# Nanobody variants against a cyanobacterial carrier domain

The target was a carrier domain-containing protein from Cyanobacteriota.

Target sequence, possibly a single domain of the protein: MIVEEVKQKAQDVILALLPDTNYEVPLLDDSDIFTLGLDSINAMALIFNLQDTFDIKFETSEINFDNFRTFTDIVDLITRKKEKT

Starting nanobody (VHH), numbered sequentially along the chain: ELQLVESGGGLVQAGGSLTVSCAASGFIFDDYGMGWSRQAPGKERELVAYIVSGTYILYEDTVKGRFTISRDNAKNTLYLQMNSLKPEDTAMYYCARLDLDEKMKFYWGQGTQVTVSG

Predicted starting complex, target first:
Amino acid sequence: MIVEEVKQKAQDVILALLPDTNYEVPLLDDSDIFTLGLDSINAMALIFNLQDTFDIKFETSEINFDNFRTFTDIVDLITRKKEKT
Amino acid sequence: ELQLVESGGGLVQAGGSLTVSCAASGFIFDDYGMGWSRQAPGKERELVAYIVSGTYILYEDTVKGRFTISRDNAKNTLYLQMNSLKPEDTAMYYCARLDLDEKMKFYWGQGTQVTVSG
Repeated sequence: MIVEEVKQKAQDVILALLPDTNYEVPLLDDSDIFTLGLDSINAMALIFNLQDTFDIKFETSEINFDNFRTFTDIVDLITRKKEKT
Repeated sequence: ELQLVESGGGLVQAGGSLTVSCAASGFIFDDYGMGWSRQAPGKERELVAYIVSGTYILYEDTVKGRFTISRDNAKNTLYLQMNSLKPEDTAMYYCARLDLDEKMKFYWGQGTQVTVSG
């Protein structure tokens, strides 16, 4: 799976879980998903939905602000998890 | 002070059932989503299930259809009913609260051991 395919799928999952946002602007690489309105319920849904979409399992130690703050952080984590399969 | 105390673990034969519980104190239980994680020997700790309400529940794929998470807000208690248990379900099971302000911080209990023998 190439990085652009990971980006597209991850963006679709993230956008589905944000409140009404400015849909005229696709996610930028450094978009902060919590500033865009991700709450606790949707943060957990994001984690489970990403695992299902990419057929990966996150370790609980990986579920933190360093890995889940921005779009690029999430894409990088998914890419690392896919390489470990 | 925040406390999460798991109980109900034990030894069970494959195909059997077991319910583990988590008693929560030191916070307003109703205000938080709650979950279960597990760690098998030599493996990483992984999320199993998460619940906000009776209509907002998430499961990891390998436990869907076999495990049921529930909560009793009047008793400040979280449950995980595990059916059709397999040896690969053997793990320490941890109750979890995720603080989802900007810190994304998990709080864990000490865990309860579930051992599934074939």

All structures and effects described here were predicted, and none was measured.

## CDR positions around target Ser40 to Met44

The first candidate combined Tyr32→Asp and Gly54→Ser, and was predicted to perform like the starting design. Neither original residue, in CDR1 and CDR2 respectively, had a consistent contact with the target. Asp32 only grazed target Ser40, and Ser54 found no steady partner. Although binder Tyr56 gained a contact with target Ala45, the starting design remained the baseline.

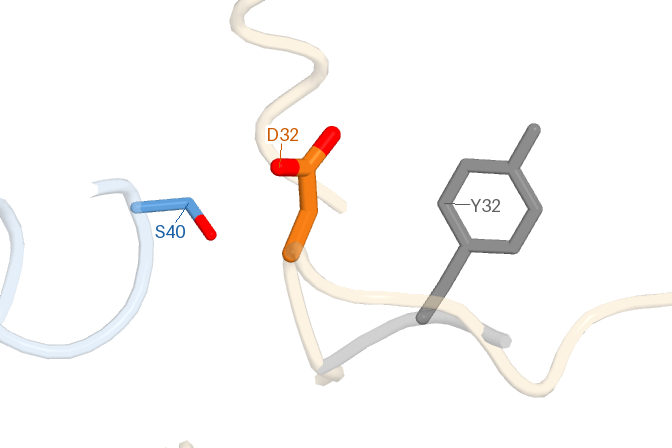
Tyr32→Asp near target Ser40, with the old binder laid onto the new pose, the old side chain in gray, the new one in orange and the target in blue. The close-ups each come from a single predicted structure, whose polar contacts are dashed; the discussion ignores those that don't recur across predictions.

In the modelled complex, the candidate with Leu98→Phe and Lys103→Gly bound more favorably than the baseline. Within CDR3, Leu98 had rested on target Met44, whereas the larger phenylalanine reached both Ala43 and Met44. Lys103 had brushed target Phe65, and Gly103 stayed just as marginal beside Asn64 and Phe65. Binder Leu100 also gained packing on target Phe65. Wider nonpolar coverage by the ring was a plausible cause, but neither mutation was tested alone. Both were carried forward.

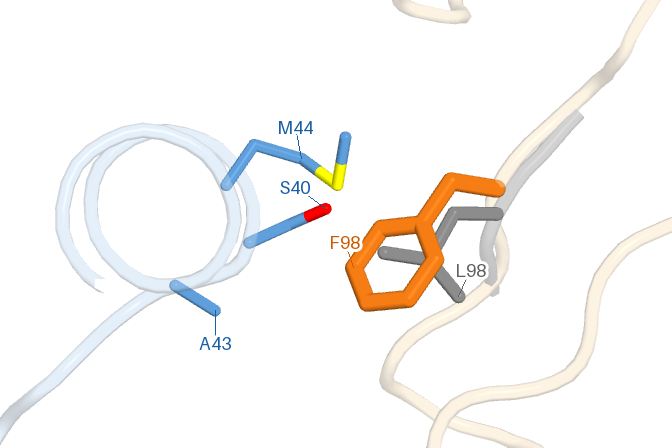
Leu98→Phe with target Ser40, Ala43 and Met44.

Gly33→Val pushed predicted binding upward. The CDR1 glycine had made no lasting contact, while valine packed against Ser40, Ile41 and Met44 on a target helix, probably filling space that glycine left empty. Nearby, binder Val52 gained contact with target Met44, and binder Ser53 with target Ile41. Framework contacts shifted too, including the loss of a salt bridge between binder Glu46 and target Lys57. Val33 joined the baseline.

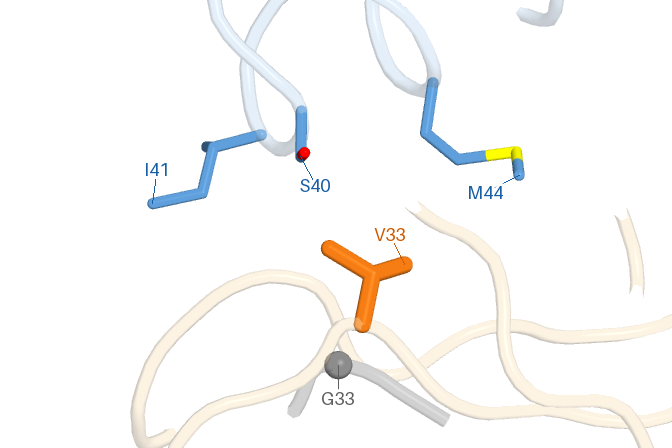
Gly33→Val with target Ser40, Ile41 and Met44.

## CDR2 and the base of CDR3

Given Val52→Met and Phe106→Ser, the binder was expected to bind the target far worse. In the baseline, Val52 of CDR2 lay against target Ile41 and Met44, and Phe106 of CDR3 against target Met44 and Ile63. The candidate could not be placed reliably, so its contacts were unknown. A longer side chain at 52 may have crowded the helix, or serine at 106 may have left a nonpolar surface uncovered. Neither mutation was kept.

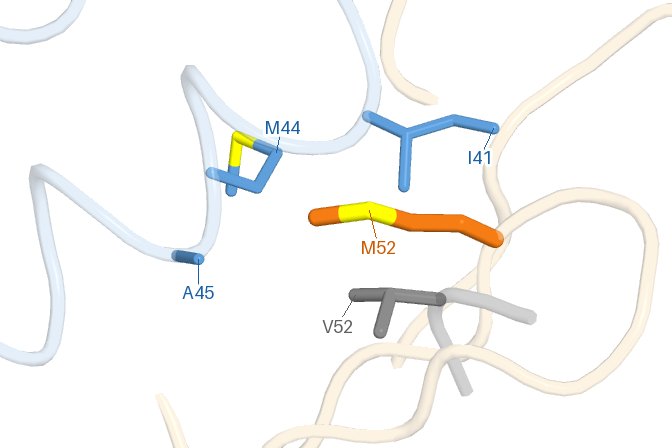
Val52→Met with target Ile41, Met44 and Ala45.

When Tyr56→Arg was introduced, predicted binding stayed about the same. The CDR2 tyrosine had packed on target Ile41. Arginine preserved that contact and added a hydrogen bond to target Asn42. Such a bond may bring little net benefit when both partners could otherwise bond to water. The baseline was unchanged.

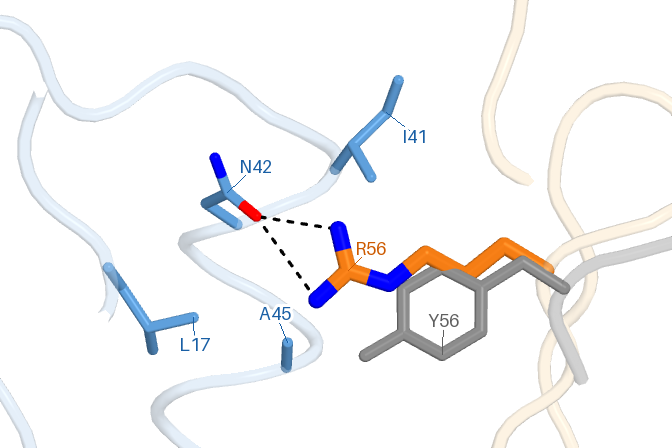
Tyr56→Arg with target Leu17, Ile41, Asn42 and Ala45.

For Phe106→Glu, computed binding deteriorated sharply relative to the baseline. The ring that had covered target Met44 and Ile63 was gone, and no dependable arrangement of the complex emerged. A carboxylate is costly to remove from water, and these two nonpolar side chains presumably offered nothing in return. Phe106 was retained.

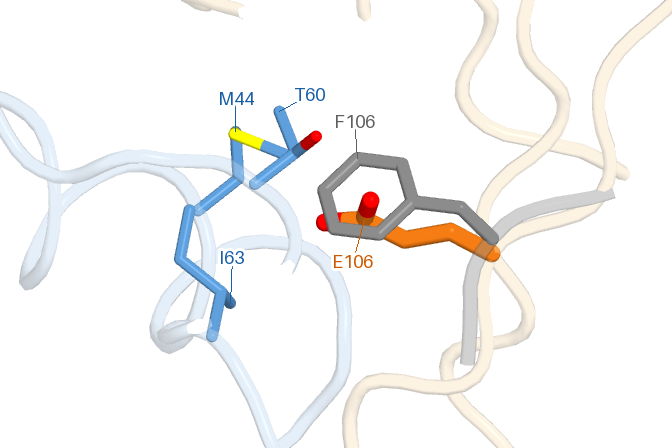
Phe106→Glu, laid onto the earlier design's pose, with target Met44, Thr60 and Ile63.

Ser53→Phe was assessed next, and its predicted performance matched the baseline. Serine at this CDR2 position had sat against target Ile41, but the much larger phenylalanine only skimmed it, and binder Val52 lost its contact with target Met44. The added nonpolar surface apparently went unused, and the mutation was set aside.

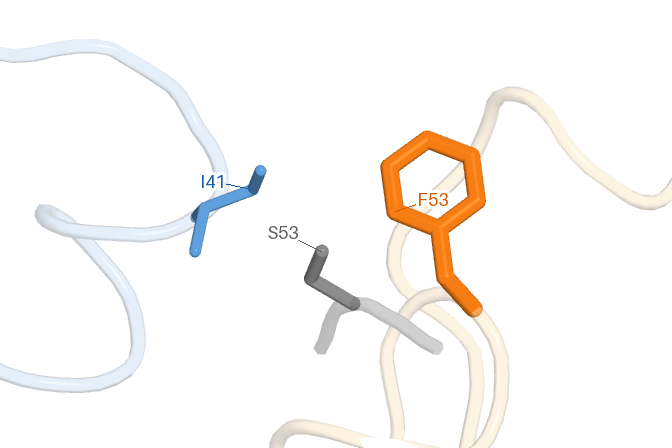
Ser53→Phe with target Ile41.

In models of the complex, the Phe106→Arg candidate bound far less favorably than the baseline. No trustworthy binding geometry was obtained. Arginine is long enough to offer some packing, but it would have brought a charge to target Met44 and Ile63. Together with the glutamate result, this suggested that the site accepted neither sign of charge in place of the ring. The mutation was dropped.

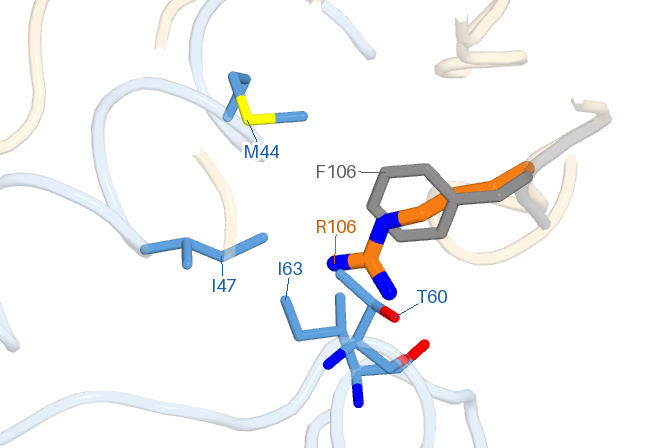
Phe106→Arg, laid onto the earlier design's pose, with target Met44, Ile47, Thr60 and Ile63.

Together, Leu58→Asp and Phe106→Leu drove predicted binding steeply downward. Leu58 in CDR2 had covered target Met44, Ala45 and Phe48, a nonpolar helix face that would be expected to suit aspartate poorly. Leucine at 106 remained nonpolar but was smaller than the ring it replaced. The candidate's placement was too uncertain to show contacts, and the loss could not be assigned to either mutation. Both were discarded.

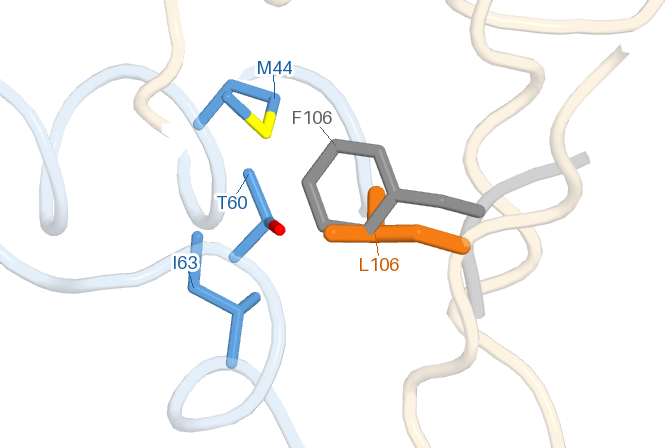
Phe106→Leu with target Met44, Thr60 and Ile63.

With Tyr59→Trp, the binder was expected to bind no differently. Both aromatic residues made only glancing contact with target Phe48. Unlike its neighbor Leu58, this CDR2 position seemed to lie at the edge of the interface, where a larger ring had little to add. Tyr59 stayed in the baseline.

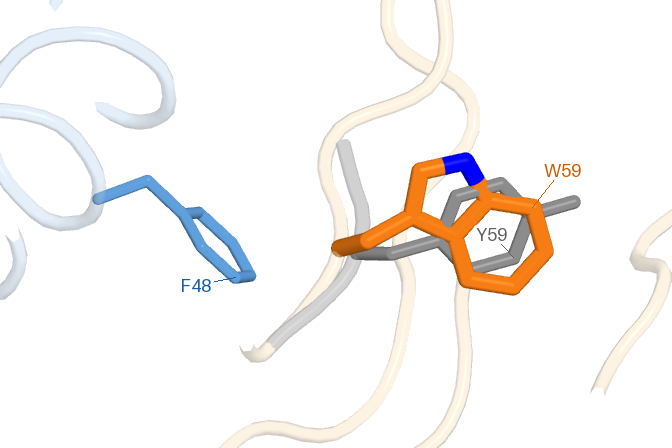
Tyr59→Trp with target Phe48.

## The start of the target's Ser40 helix

When Tyr56→Arg and Leu100→Ile were introduced together, predicted binding improved. Arg56 formed a hydrogen bond to target Asn42, this time without the tyrosine's packing on Ile41. In CDR3, Leu100 had contacted target Phe34, Asp39, Ser40 and Ala43. Isoleucine gave up Ala43, kept the others and added a backbone hydrogen bond to Ser40.

Because Tyr56→Arg alone had been neutral on the same baseline, the gain pointed to Ile100, by itself or in concert with Arg56. Isoleucine branches closer to the main chain than leucine and may have settled the loop in a shape suited to that bond. Both mutations entered the baseline.

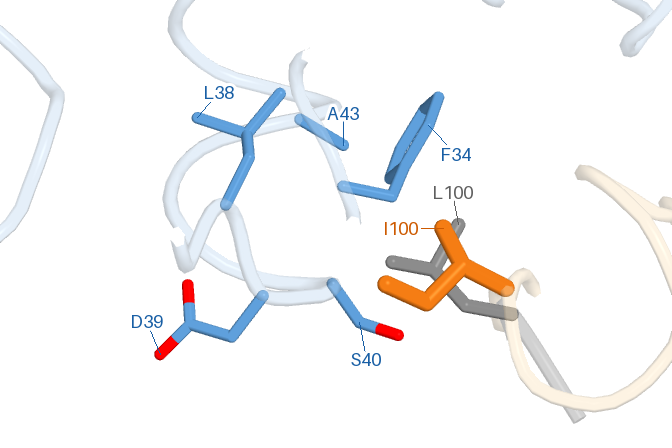
Leu100→Ile with target Phe34, Leu38, Asp39, Ser40 and Ala43.

For Phe98→Tyr, modelled binding deteriorated greatly. Phenylalanine had by now spanned target Ser40, Ala43 and Met44, whereas tyrosine held only Met44. Binder Val33 also lost target Ile41 and Met44, and the backbone hydrogen bond from binder Ile100 to target Ser40 disappeared. The added hydroxyl probably lacked room or a polar partner, disturbing the neighboring contacts as well. Phe98 was kept.

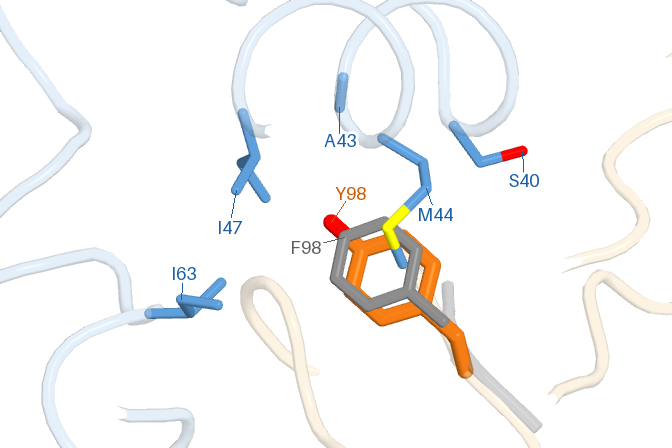
Phe98→Tyr with target Ser40, Ala43, Met44, Ile47 and Ile63.

## The surface around target Met44, Phe48 and Ile63

A candidate carrying Leu58→Tyr and Phe106→Leu was predicted to underperform the baseline. Tyr58 retained target Ala45 and Phe48 but lost Met44. Phe106 had touched target Met44, Thr60 and Ile63, of which leucine reached only Thr60. Both mutations thus reduced coverage of Met44, and either could have contributed. Among other shifts, binder Ile100 lost its backbone hydrogen bond, while the salt bridge from binder Glu46 to target Lys57 returned. The pair was not adopted.

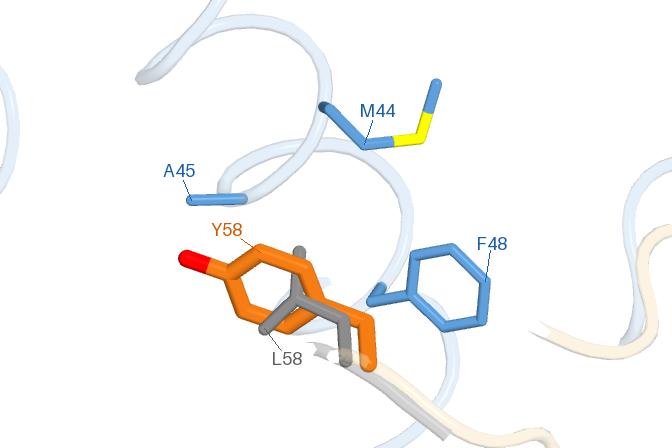
Leu58→Tyr with target Met44, Ala45 and Phe48.

In the computed complex, the candidate with Tyr50→Met and Phe106→Leu bound far less favorably than the baseline. Methionine preserved the CDR2 tyrosine's contacts with target Met44 and Phe48, while Leu106 again reached only target Thr60. Binder Val33 lost its packing on target Ser40, Ile41 and Met44, suggesting a broader shift across the helix. Gains elsewhere, including a backbone hydrogen bond between binder Gly103 and target Phe65, evidently did not compensate. The share of each mutation was unresolved, and the baseline stood.

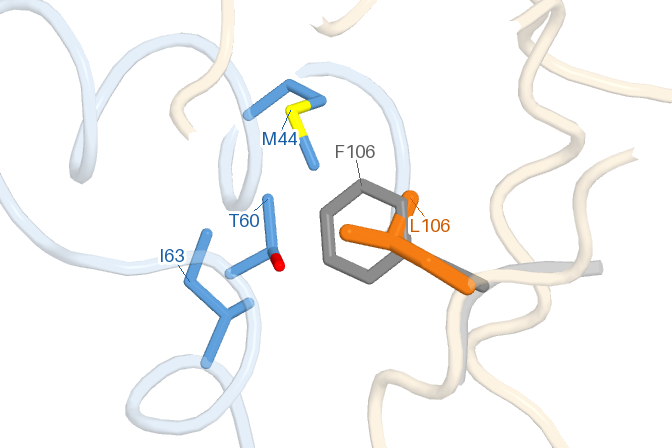
Phe106→Leu with target Met44, Thr60 and Ile63.

Phe98→Glu sent predicted binding sharply downward. Glutamate kept target Met44 but lost Ser40 and Ala43, and binder Val33 again came away from the helix. The pattern resembled that of Tyr98, implying that a polar group, charged or not, fitted poorly at this position. The mutation was rejected.

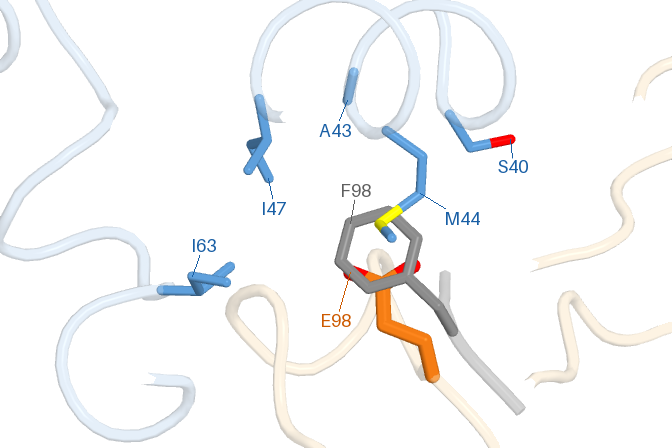
Phe98→Glu with target Ser40, Ala43, Met44, Ile47 and Ile63.

Given Phe106→Tyr, the binder was expected to bind far worse. Tyrosine contacted target Met44, Thr60 and Ile63 just as phenylalanine had. Binder Leu47 lost target Thr60, and binder Glu46 regained its salt bridge with target Lys57. These contacts did not explain so large a drop, although burial of an unpaired hydroxyl was one possibility. Phe106 remained in place.

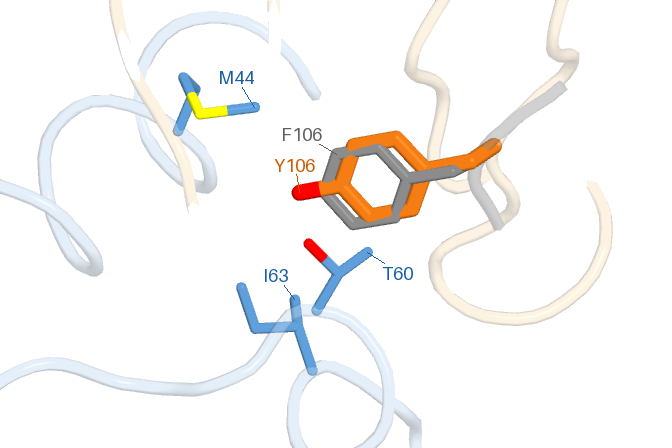
Phe106→Tyr with target Met44, Thr60 and Ile63.

## The interface as a whole

The best design carried Gly33→Val, Tyr56→Arg, Leu98→Phe, Leu100→Ile and Lys103→Gly. It was predicted to bind far better than the starting design, and its interface was modelled with moderate confidence.

Final sequence: ELQLVESGGGLVQAGGSLTVSCAASGFIFDDYVMGWSRQAPGKERELVAYIVSGTRILYEDTVKGRFTISRDNAKNTLYLQMNSLKPEDTAMYYCARFDIDEGMKFYWGQGTQVTVSG

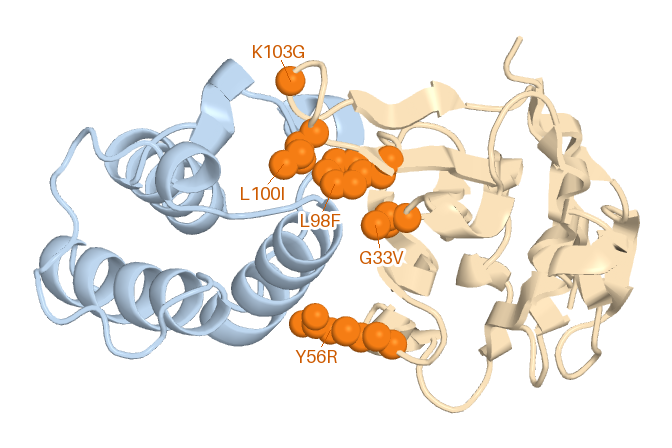
The whole final complex, with the target in pale blue, the binder in pale orange and the side chains that differ from the start as orange spheres.

The predictions favored close, largely nonpolar coverage of the target helix from Ser40 to Phe48, centered on Met44. Binder Val33, Tyr50, Val52, Leu58, Phe98 and Phe106 all converged on that methionine. A compact branched side chain was preferred to glycine at 33, and phenylalanine fared best at both 98 and 106. Isoleucine was favored at 100, where it accompanied a backbone hydrogen bond to target Ser40, though it was tested only alongside Arg56. Binder Tyr50, Val52 and Leu58 were changed only together with Phe106, so their individual requirements remained open.

Other binder contacts were never varied. Met104 lay against target Phe34, Ile47, Asn64, Phe65 and Phe68, while framework residues Arg45, Leu47 and Trp108 met target Thr60, and binder Glu60 formed a salt bridge with target Lys57.

The predictions disfavored charge at binder positions 98 and 106, and even the single hydroxyl of tyrosine. Every candidate with a smaller side chain at 106 also ranked lower. Larger rings at 53 and 59 brought no predicted benefit, and an added hydrogen bond or salt bridge did not rescue candidates that had lost packing around target Met44.